User: The site on this bacterial protein, annotated as containing a TetR transcriptional regulator C-terminal domain, is mostly helical and mixes oily side chains with charges of both signs. How can a binder cover such a surface without stranding polar groups away from water?

The target sequence is: MAEPFPATTRQAILVFHFADRIKAELLLASRLLGTLNQLQGLEREGGIRLFLDFLKGLEGEINLGQVQIGDPEMVRIRTVMTGLMGMVESNMLTDIQSHFTWMISIMATYAQRAMEYLVQEKLL

The starting minibinder, 69 residues long, is: MEELEERYRDIYRRAKETPRGEVTFELRMQAYALHDELIAYANENDVDEAYKILLKAHLFGRELAWKSQ

This is the structural model for those sequences.
């Protein structure tokens, strides 16, 4: 039998909060990446610096969320984010959109499981 | 804790009074700051009520995001 997750109301609230928040930020990152791919020259260089600053903040949110969510998949998400930041810094922006899509799907799964728990407990 | 609850009520009141399309980035950032303080308080003090206030504040933050579109 699979171990229940979330197992407590406290955990469900934290998982819901962080997964949903991180998902929203990943969706914004995906939109920004689309815009960045259309830039060239100095505009692109400036855009990369701004996007990296955004991703750095998002990495911090993911690290905090890993503590609260506690699922091993969060380790893989952190590793992918770190790699993506390196690719962006090197102006290697093609073919990385799918990584954001994957991370978004994982966050959506966490948020859905937490929401179902909270509905079951009549807190939603 | 009472200070955090009062900030939550203030932010909620201001957002409810704000027409759609007029929610400011500042109001959203104030909500996020409150969420972080609630998490820190709840973790340090192990207070279940702080987590429930966080849930309400989070759902409210989703409404703010919706109103910003």
């Amino acid at each position: 039998m699979a171990e229940p997750f979330p197992a407590t109301t406290r955990q469900a609230i934290l998982v819901f909060h962080f997964a949903d928040r991180i998902k929203a930020e990943l969706l914004l990152a995906s939109r920004l990446l689309g815009t960045l791919n259309q830039l060239q020259g100095l505009e692109r260089e400036g855009g990369i610096r701004l996007f990296l600053d955004f991703l750095k903040g998002l990495e911090g949110e993911i690290n905090l969320g890993q503590v609260q969510i506690g699922d091993p998949e969060m380790v893989r998400i952190r590793t992918v984010m770190t790699g993506l930041m390196g690719m962006v810094e090197s102006n290697m922006l093609t073919d990385i959109q799918s990584h954001f899509t994957w991370m978004i799907s994982i966050m959506a799964t966490y948020a859905q499981r937490a929401m179902e728990y909270l509905v079951q407990e009549k807190l939603l | 804790m009472e200070e955090l609850e009062e900030r939550y009520r203030d932010i909620y009141r201001r957002a409810k009074e704000t027409p759609r399309g007029e929610v400011t980035f500042e109001l959203r950032m104030q909500a996020y700051a409150l969420h972080d303080e609630l998490i820190a308080y709840a973790n340090e003090n192990d207070v279940d009520e702080a987590y429930k206030i966080l849930l309400k504040a989070h759902l409210f933050g989703r409404e703010l995001a919706w109103k910003s579109q």

Expert: That depends on which side chains face each other. All structures and outcomes here are computed rather than measured, with each mutation's effect inferred from how a model rates the predicted interface. Each candidate is compared with the working design, the best binder so far.

User: What does Glu26→Ser/His35→Gln do to the starting binder?

Expert: It is predicted to improve binding and becomes the working design. The start has no reliably modelled placement on the target, so there are no earlier contacts to compare. Both mutations lie in the binder's second helix, where Gln35 now rests against target His17 and hydrogen-bonds to target Arg21, while Ser26 makes no lasting contact. Glutamine's amide oxygen suits an arginine partner, although neither mutation can be credited alone.

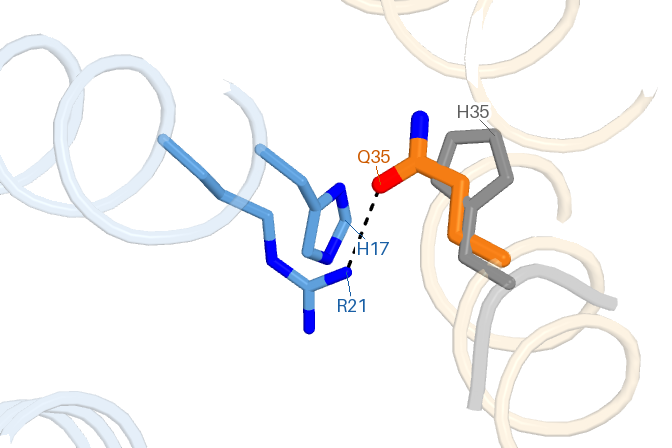
His35→Gln beside target His17 and Arg21, with the old side chain in gray, the new one in orange and target residues in blue. Only one of the repeated predictions is pictured each time, with dashes for its possible hydrogen bonds; a bond that most other predictions lack is treated as absent in the text.

User: What about Ile39→Leu/Leu59→Met?

Expert: This pair is expected to enhance affinity and is carried forward. In the second helix, Ile39 touches target Leu14, His17 and Phe18, whereas Leu39 keeps only Phe18. In the third, Leu59 grazes target Phe16 and Leu124, and the longer, flexible Met59 settles against them. Binder Tyr51 also gains target Ile13, and binder Leu54 shifts from Ile13 to His17. The benefit may come from a better overall nonpolar fit.

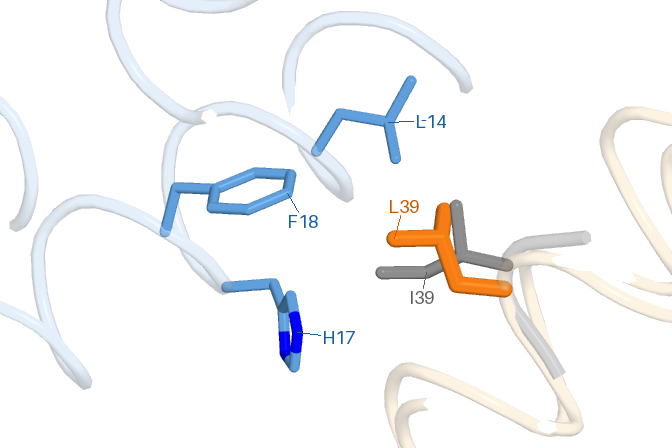
Ile39→Leu with target Leu14, His17 and Phe18.

User: How does Asp48→Glu/His58→Tyr fare?

Expert: It is predicted to destabilize the complex severely and is dropped. In the working design's third helix, Asp48 forms a salt bridge with target Arg10. His58 lies against target Phe16, His17 and Asp20, hydrogen-bonding to the histidine and aspartate. The candidate cannot be placed with confidence. Tyrosine may be too long to reproduce those hydrogen bonds, or glutamate may misplace the charge.

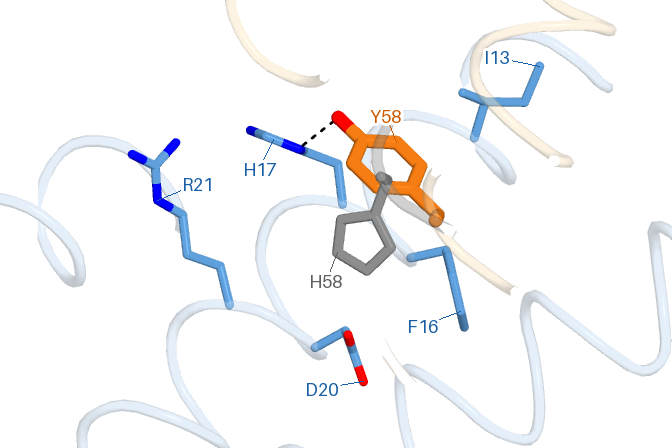
His58→Tyr among target Ile13, Phe16, His17, Asp20 and Arg21.

User: And Asp46→Tyr/Tyr51→Gln?

Expert: A large reduction in affinity is expected, so the working design stays. Asp46, in a binder loop, pairs with target Arg10, and Tyr51 in the third helix covers target Arg10, Ile13 and Leu14. The candidate has no dependable binding arrangement, plausibly because it removes both a negative charge and a broad ring from the same patch.

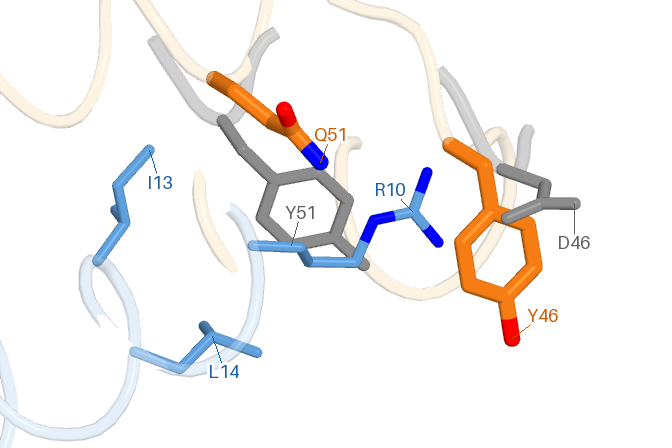
Asp46→Tyr/Tyr51→Gln overlaid on the working design's pose, near target Arg10, Ile13 and Leu14.

User: What happens with Tyr51→Trp/Lys52→Ile?

Expert: The pair is predicted to be strongly deleterious and is set aside. It alters the ring over target Arg10, Ile13 and Leu14, along with the neighboring binder lysine that leans on target Leu123. No trustworthy complex emerges. Tryptophan may crowd the patch, or branched isoleucine may fit poorly where a flexible lysine sits.

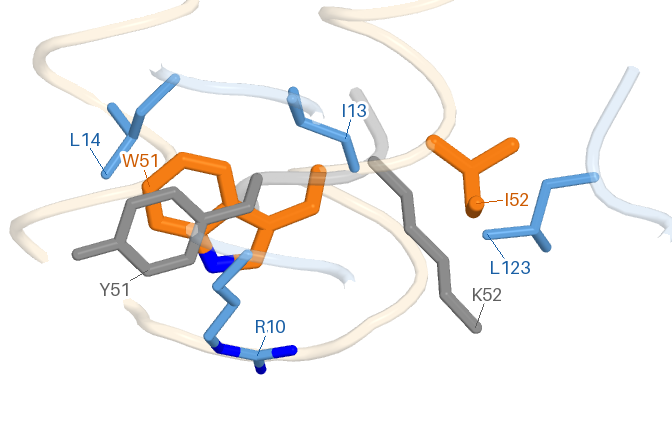
Tyr51→Trp/Lys52→Ile with target Arg10, Ile13, Leu14 and Leu123.

User: What is the effect of Arg62→Val?

Expert: It is predicted to be neutral, and the working design keeps Arg62. This third-helix arginine lies against target Asp20 and forms a salt bridge with it, while valine only brushes it. The bridge therefore seems dispensable, perhaps because pairing the charges does little more than repay the cost of taking them from water.

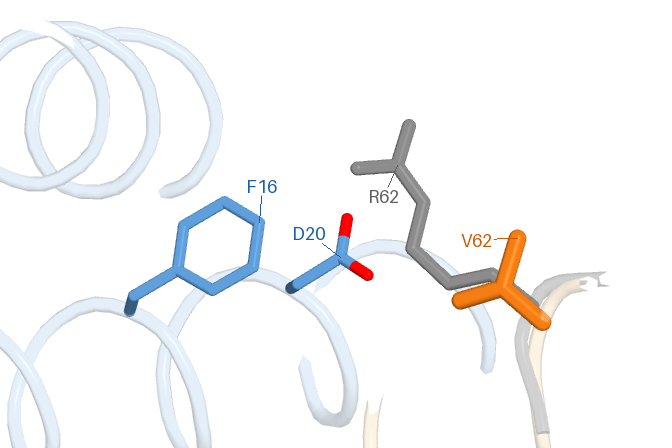
Arg62→Val next to target Phe16 and Asp20.

User: And Asp36→Leu?

Expert: That mutation is predicted to impair binding and is not kept. Asp36, in the second helix, forms a salt bridge with target Arg21. Leucine offers no charge and scarcely reaches the arginine, and binder Leu54 also loses its contact with target His17. As a lone mutation, it suggests that this particular charge pair is useful.

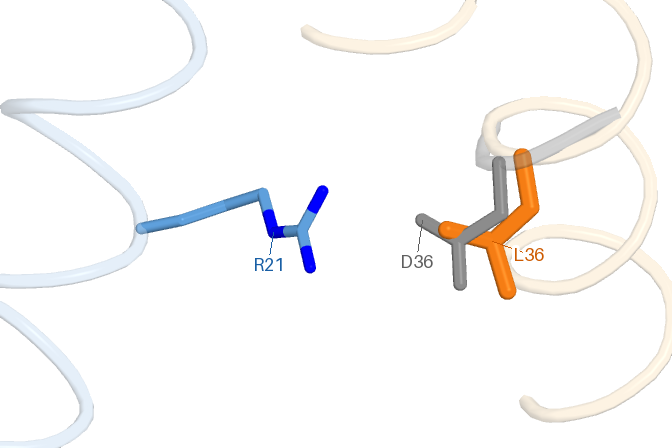
Asp36→Leu facing target Arg21.

User: How about Tyr32→Lys/Gln35→Leu?

Expert: Affinity is expected to stay about the same, so neither mutation is adopted. Tyr32, in the second helix, rests on target Arg21. Lys32 gains a salt bridge to target Glu61 but brings its positive charge near Arg21. Meanwhile, Leu35 only skims target His17 and Arg21, where Gln35 sits against His17. Gains and losses may cancel.

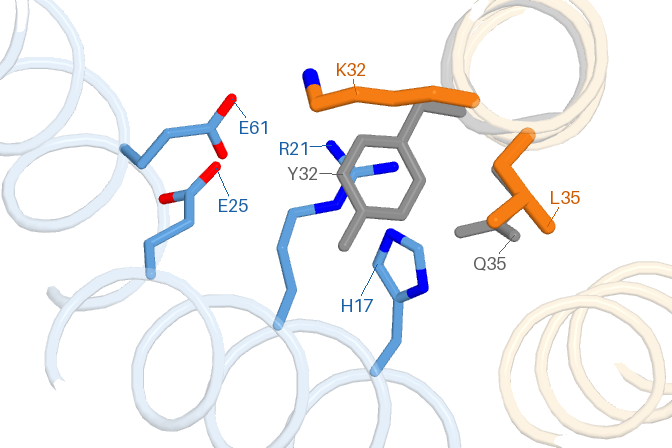
Tyr32→Lys/Gln35→Leu with target His17, Arg21, Glu25 and Glu61.

User: What does Met59→Val do?

Expert: The predicted effect is neutral, and Met59 stays. The shorter valine makes only glancing contact with target Phe16 and Leu124, which methionine reaches well, and binder Tyr32 loses its contact with target Arg21. Close packing at position 59 seems optional, which cautions against crediting methionine for the earlier paired gain.

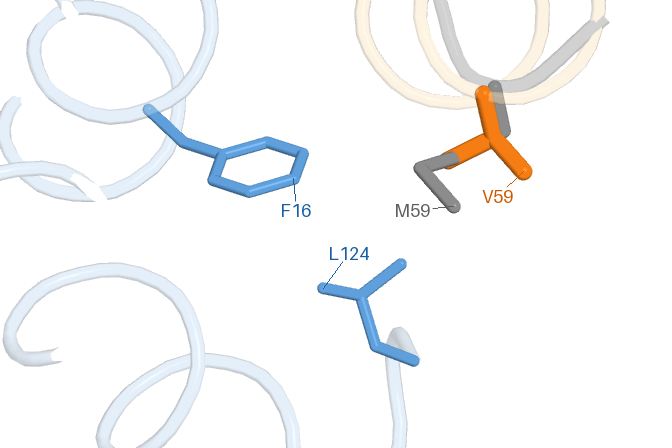
Met59→Val near target Phe16 and Leu124.

User: And Arg62→Tyr?

Expert: It is predicted to impair binding greatly and is discarded. Tyrosine trades the salt bridge to target Asp20 for a hydrogen bond and lies against Asp20 and Phe16. Elsewhere, binder Gln35 loses target His17 and binder Lys52 loses target Leu123. Since valine is tolerated here, lost charge is an unlikely explanation. The rigid ring may instead nudge the binder out of its preferred fit.

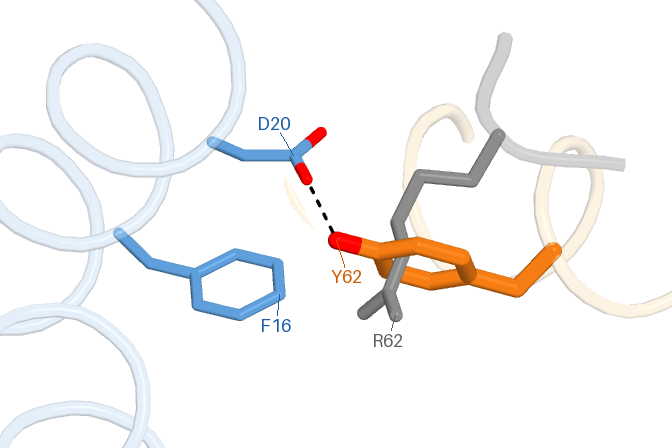
Arg62→Tyr beside target Phe16 and Asp20.

User: What comes of Gln35→Tyr/Tyr51→Met?

Expert: This candidate is expected to reduce affinity sharply, leaving the working design unchanged. It replaces the glutamine against target His17 and the ring over target Arg10, Ile13 and Leu14, and its own placement is too uncertain to describe. Glutamine, tryptophan and methionine at binder position 51 all accompany large predicted losses. That points toward tyrosine, though each comes with a second mutation.

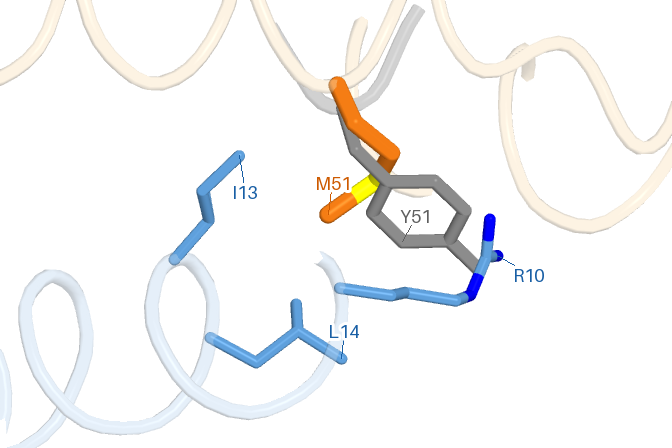
Tyr51→Met with target Arg10, Ile13 and Leu14.

User: What about Asp36→Val/Leu55→Phe?

Expert: The pair is predicted to destabilize the complex greatly and is not retained. Asp36 normally pairs with target Arg21, and Leu55 in the third helix nestles among target Ile13, Phe16, Leu118 and Leu124. The candidate finds no convincing position. Losing the aspartate probably hurts, as it does with leucine there, and phenylalanine may also overfill the nonpolar pocket.

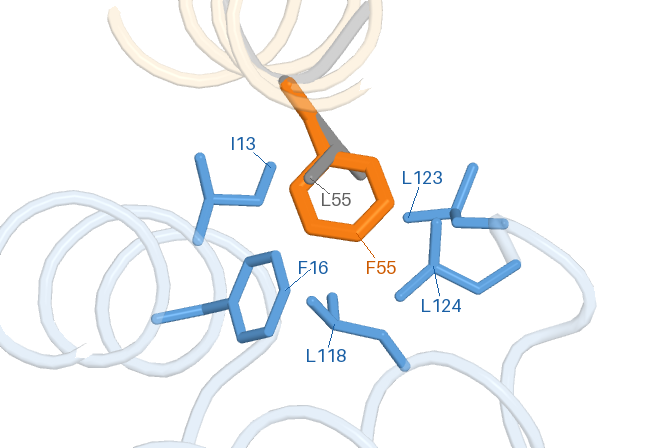
Leu55→Phe overlaid on the working design's pose, among target Ile13, Phe16, Leu118, Leu123 and Leu124.

User: How does Tyr32→Arg/Val47→Ser fare?

Expert: It is predicted to stabilize the complex and becomes the working design. Like tyrosine, Arg32 lies against target Arg21, but it also forms salt bridges with target Glu25 and Glu61. Its broad guanidinium group engages Glu25 as lysine does not, which may outweigh the repulsion from Arg21. Binder loop residue 47 only grazes target Arg10 as either valine or serine. The contacts point to arginine, but serine could contribute too.

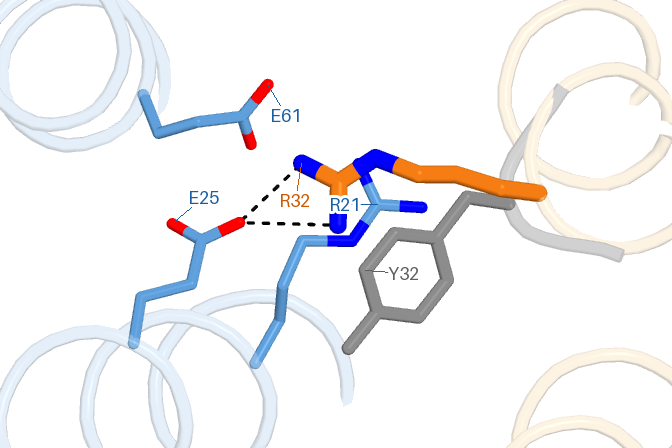
Tyr32→Arg with target Arg21, Glu25 and Glu61.

User: And Arg32→Ala/Asp46→Gly?

Expert: These mutations are expected to reduce affinity and are left behind. Ala32 has no persistent target contact, so the bridges to target Glu25 and Glu61 vanish. Gly46 keeps a backbone hydrogen bond to target Arg10 but loses the salt bridge. Binder Gln35 also loses its hydrogen bond to target Arg21. Poorer charge matching is a likely cause, though the share of each position is unclear.

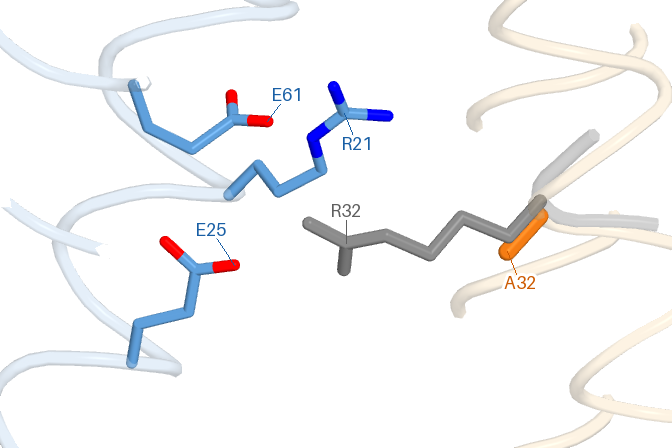
Arg32→Ala near target Arg21, Glu25 and Glu61.

User: What does Arg32→Asn/Gln35→Ile do?

Expert: It is predicted to be highly deleterious, so Arg32 and Gln35 remain. Short, neutral Asn32 keeps none of arginine's contacts. Ile35 cannot hydrogen-bond through its side chain and hardly meets target His17 or Arg21, while binder Leu54 loses His17. The neutral Tyr32→Lys/Gln35→Leu candidate also has a nonpolar residue 35 but offers a salt bridge from position 32, so giving up polar contacts at both positions may be what costs so much here.

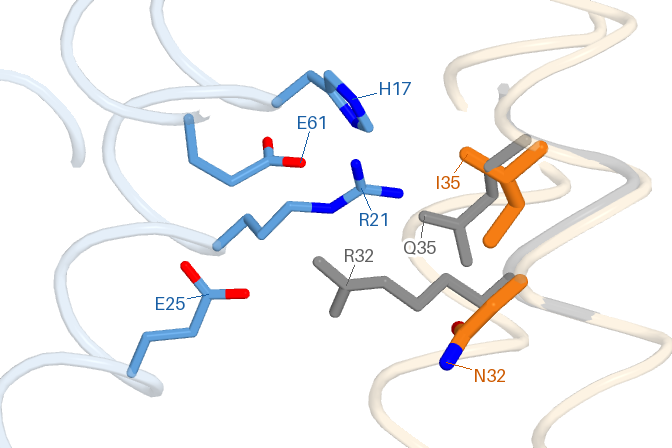
Arg32→Asn/Gln35→Ile with target His17, Arg21, Glu25 and Glu61.

User: What about Phe60→Val?

Expert: It is predicted to be beneficial and is carried forward. Neither side chain at this third-helix position makes sustained contact with the target, so the contacts do not explain the gain.

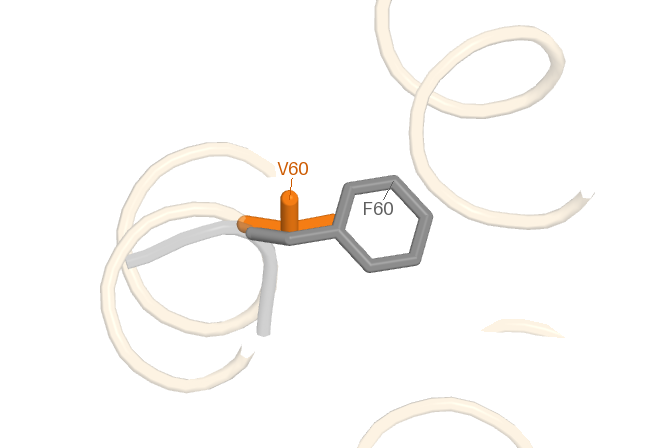
Phe60→Val, with no target residue close enough to be drawn.

User: Which design comes out best overall?

Expert: The one carrying Glu26→Ser/Tyr32→Arg/His35→Gln/Ile39→Leu/Val47→Ser/Leu59→Met/Phe60→Val. It is predicted to bind far better than the start, with a confidently modelled interface.

Its sequence is: MEELEERYRDIYRRAKETPRGEVTFSLRMQARALQDELLAYANENDSDEAYKILLKAHMVGRELAWKSQ

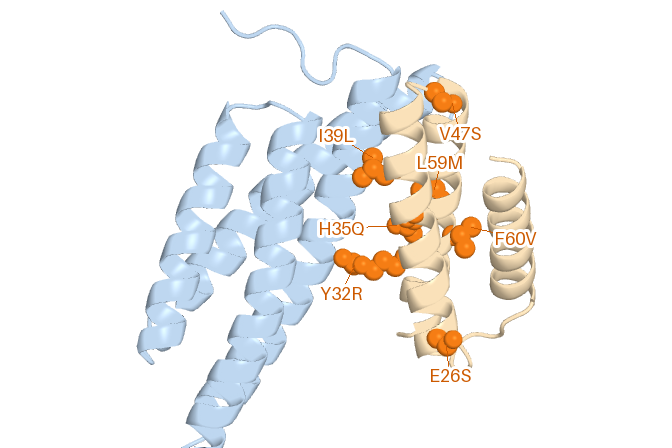
The whole final complex, with the target in pale blue, the binder in pale orange and side chains that differ from the start as orange spheres.

User: So what does this target want from a binder?

Expert: The predictions favor a closely fitted nonpolar center bordered by matched charges. On the binder's third helix, Tyr51 covers target Arg10, Ile13 and Leu14, Leu54 meets His17, and Leu55 sits among Ile13, Phe16, Leu118, Leu123 and Leu124. Binder His58 supplies a compact ring that hydrogen-bonds to target His17 and Asp20. From the second helix, Leu39 meets target Phe18, while the amides of Gln35 and Asn43 hydrogen-bond to target Arg21 and Gln68, respectively.

The favored charges are binder Asp36 opposite target Arg21, binder Asp46 and Asp48 opposite target Arg10, and a long cation, binder Arg32, reaching target Glu25 and Glu61. Binder positions 59 and 62 each tolerate valine, and position 60 favors it over phenylalanine.

The predictions argue most directly against a nonpolar replacement for Asp36 and against tyrosine at 62. With less certainty, because the mutations come in pairs, they also disfavor replacing Tyr51, putting larger rings at 55 or 58, and stripping the polar contacts from 32 together with those from 35 or 46.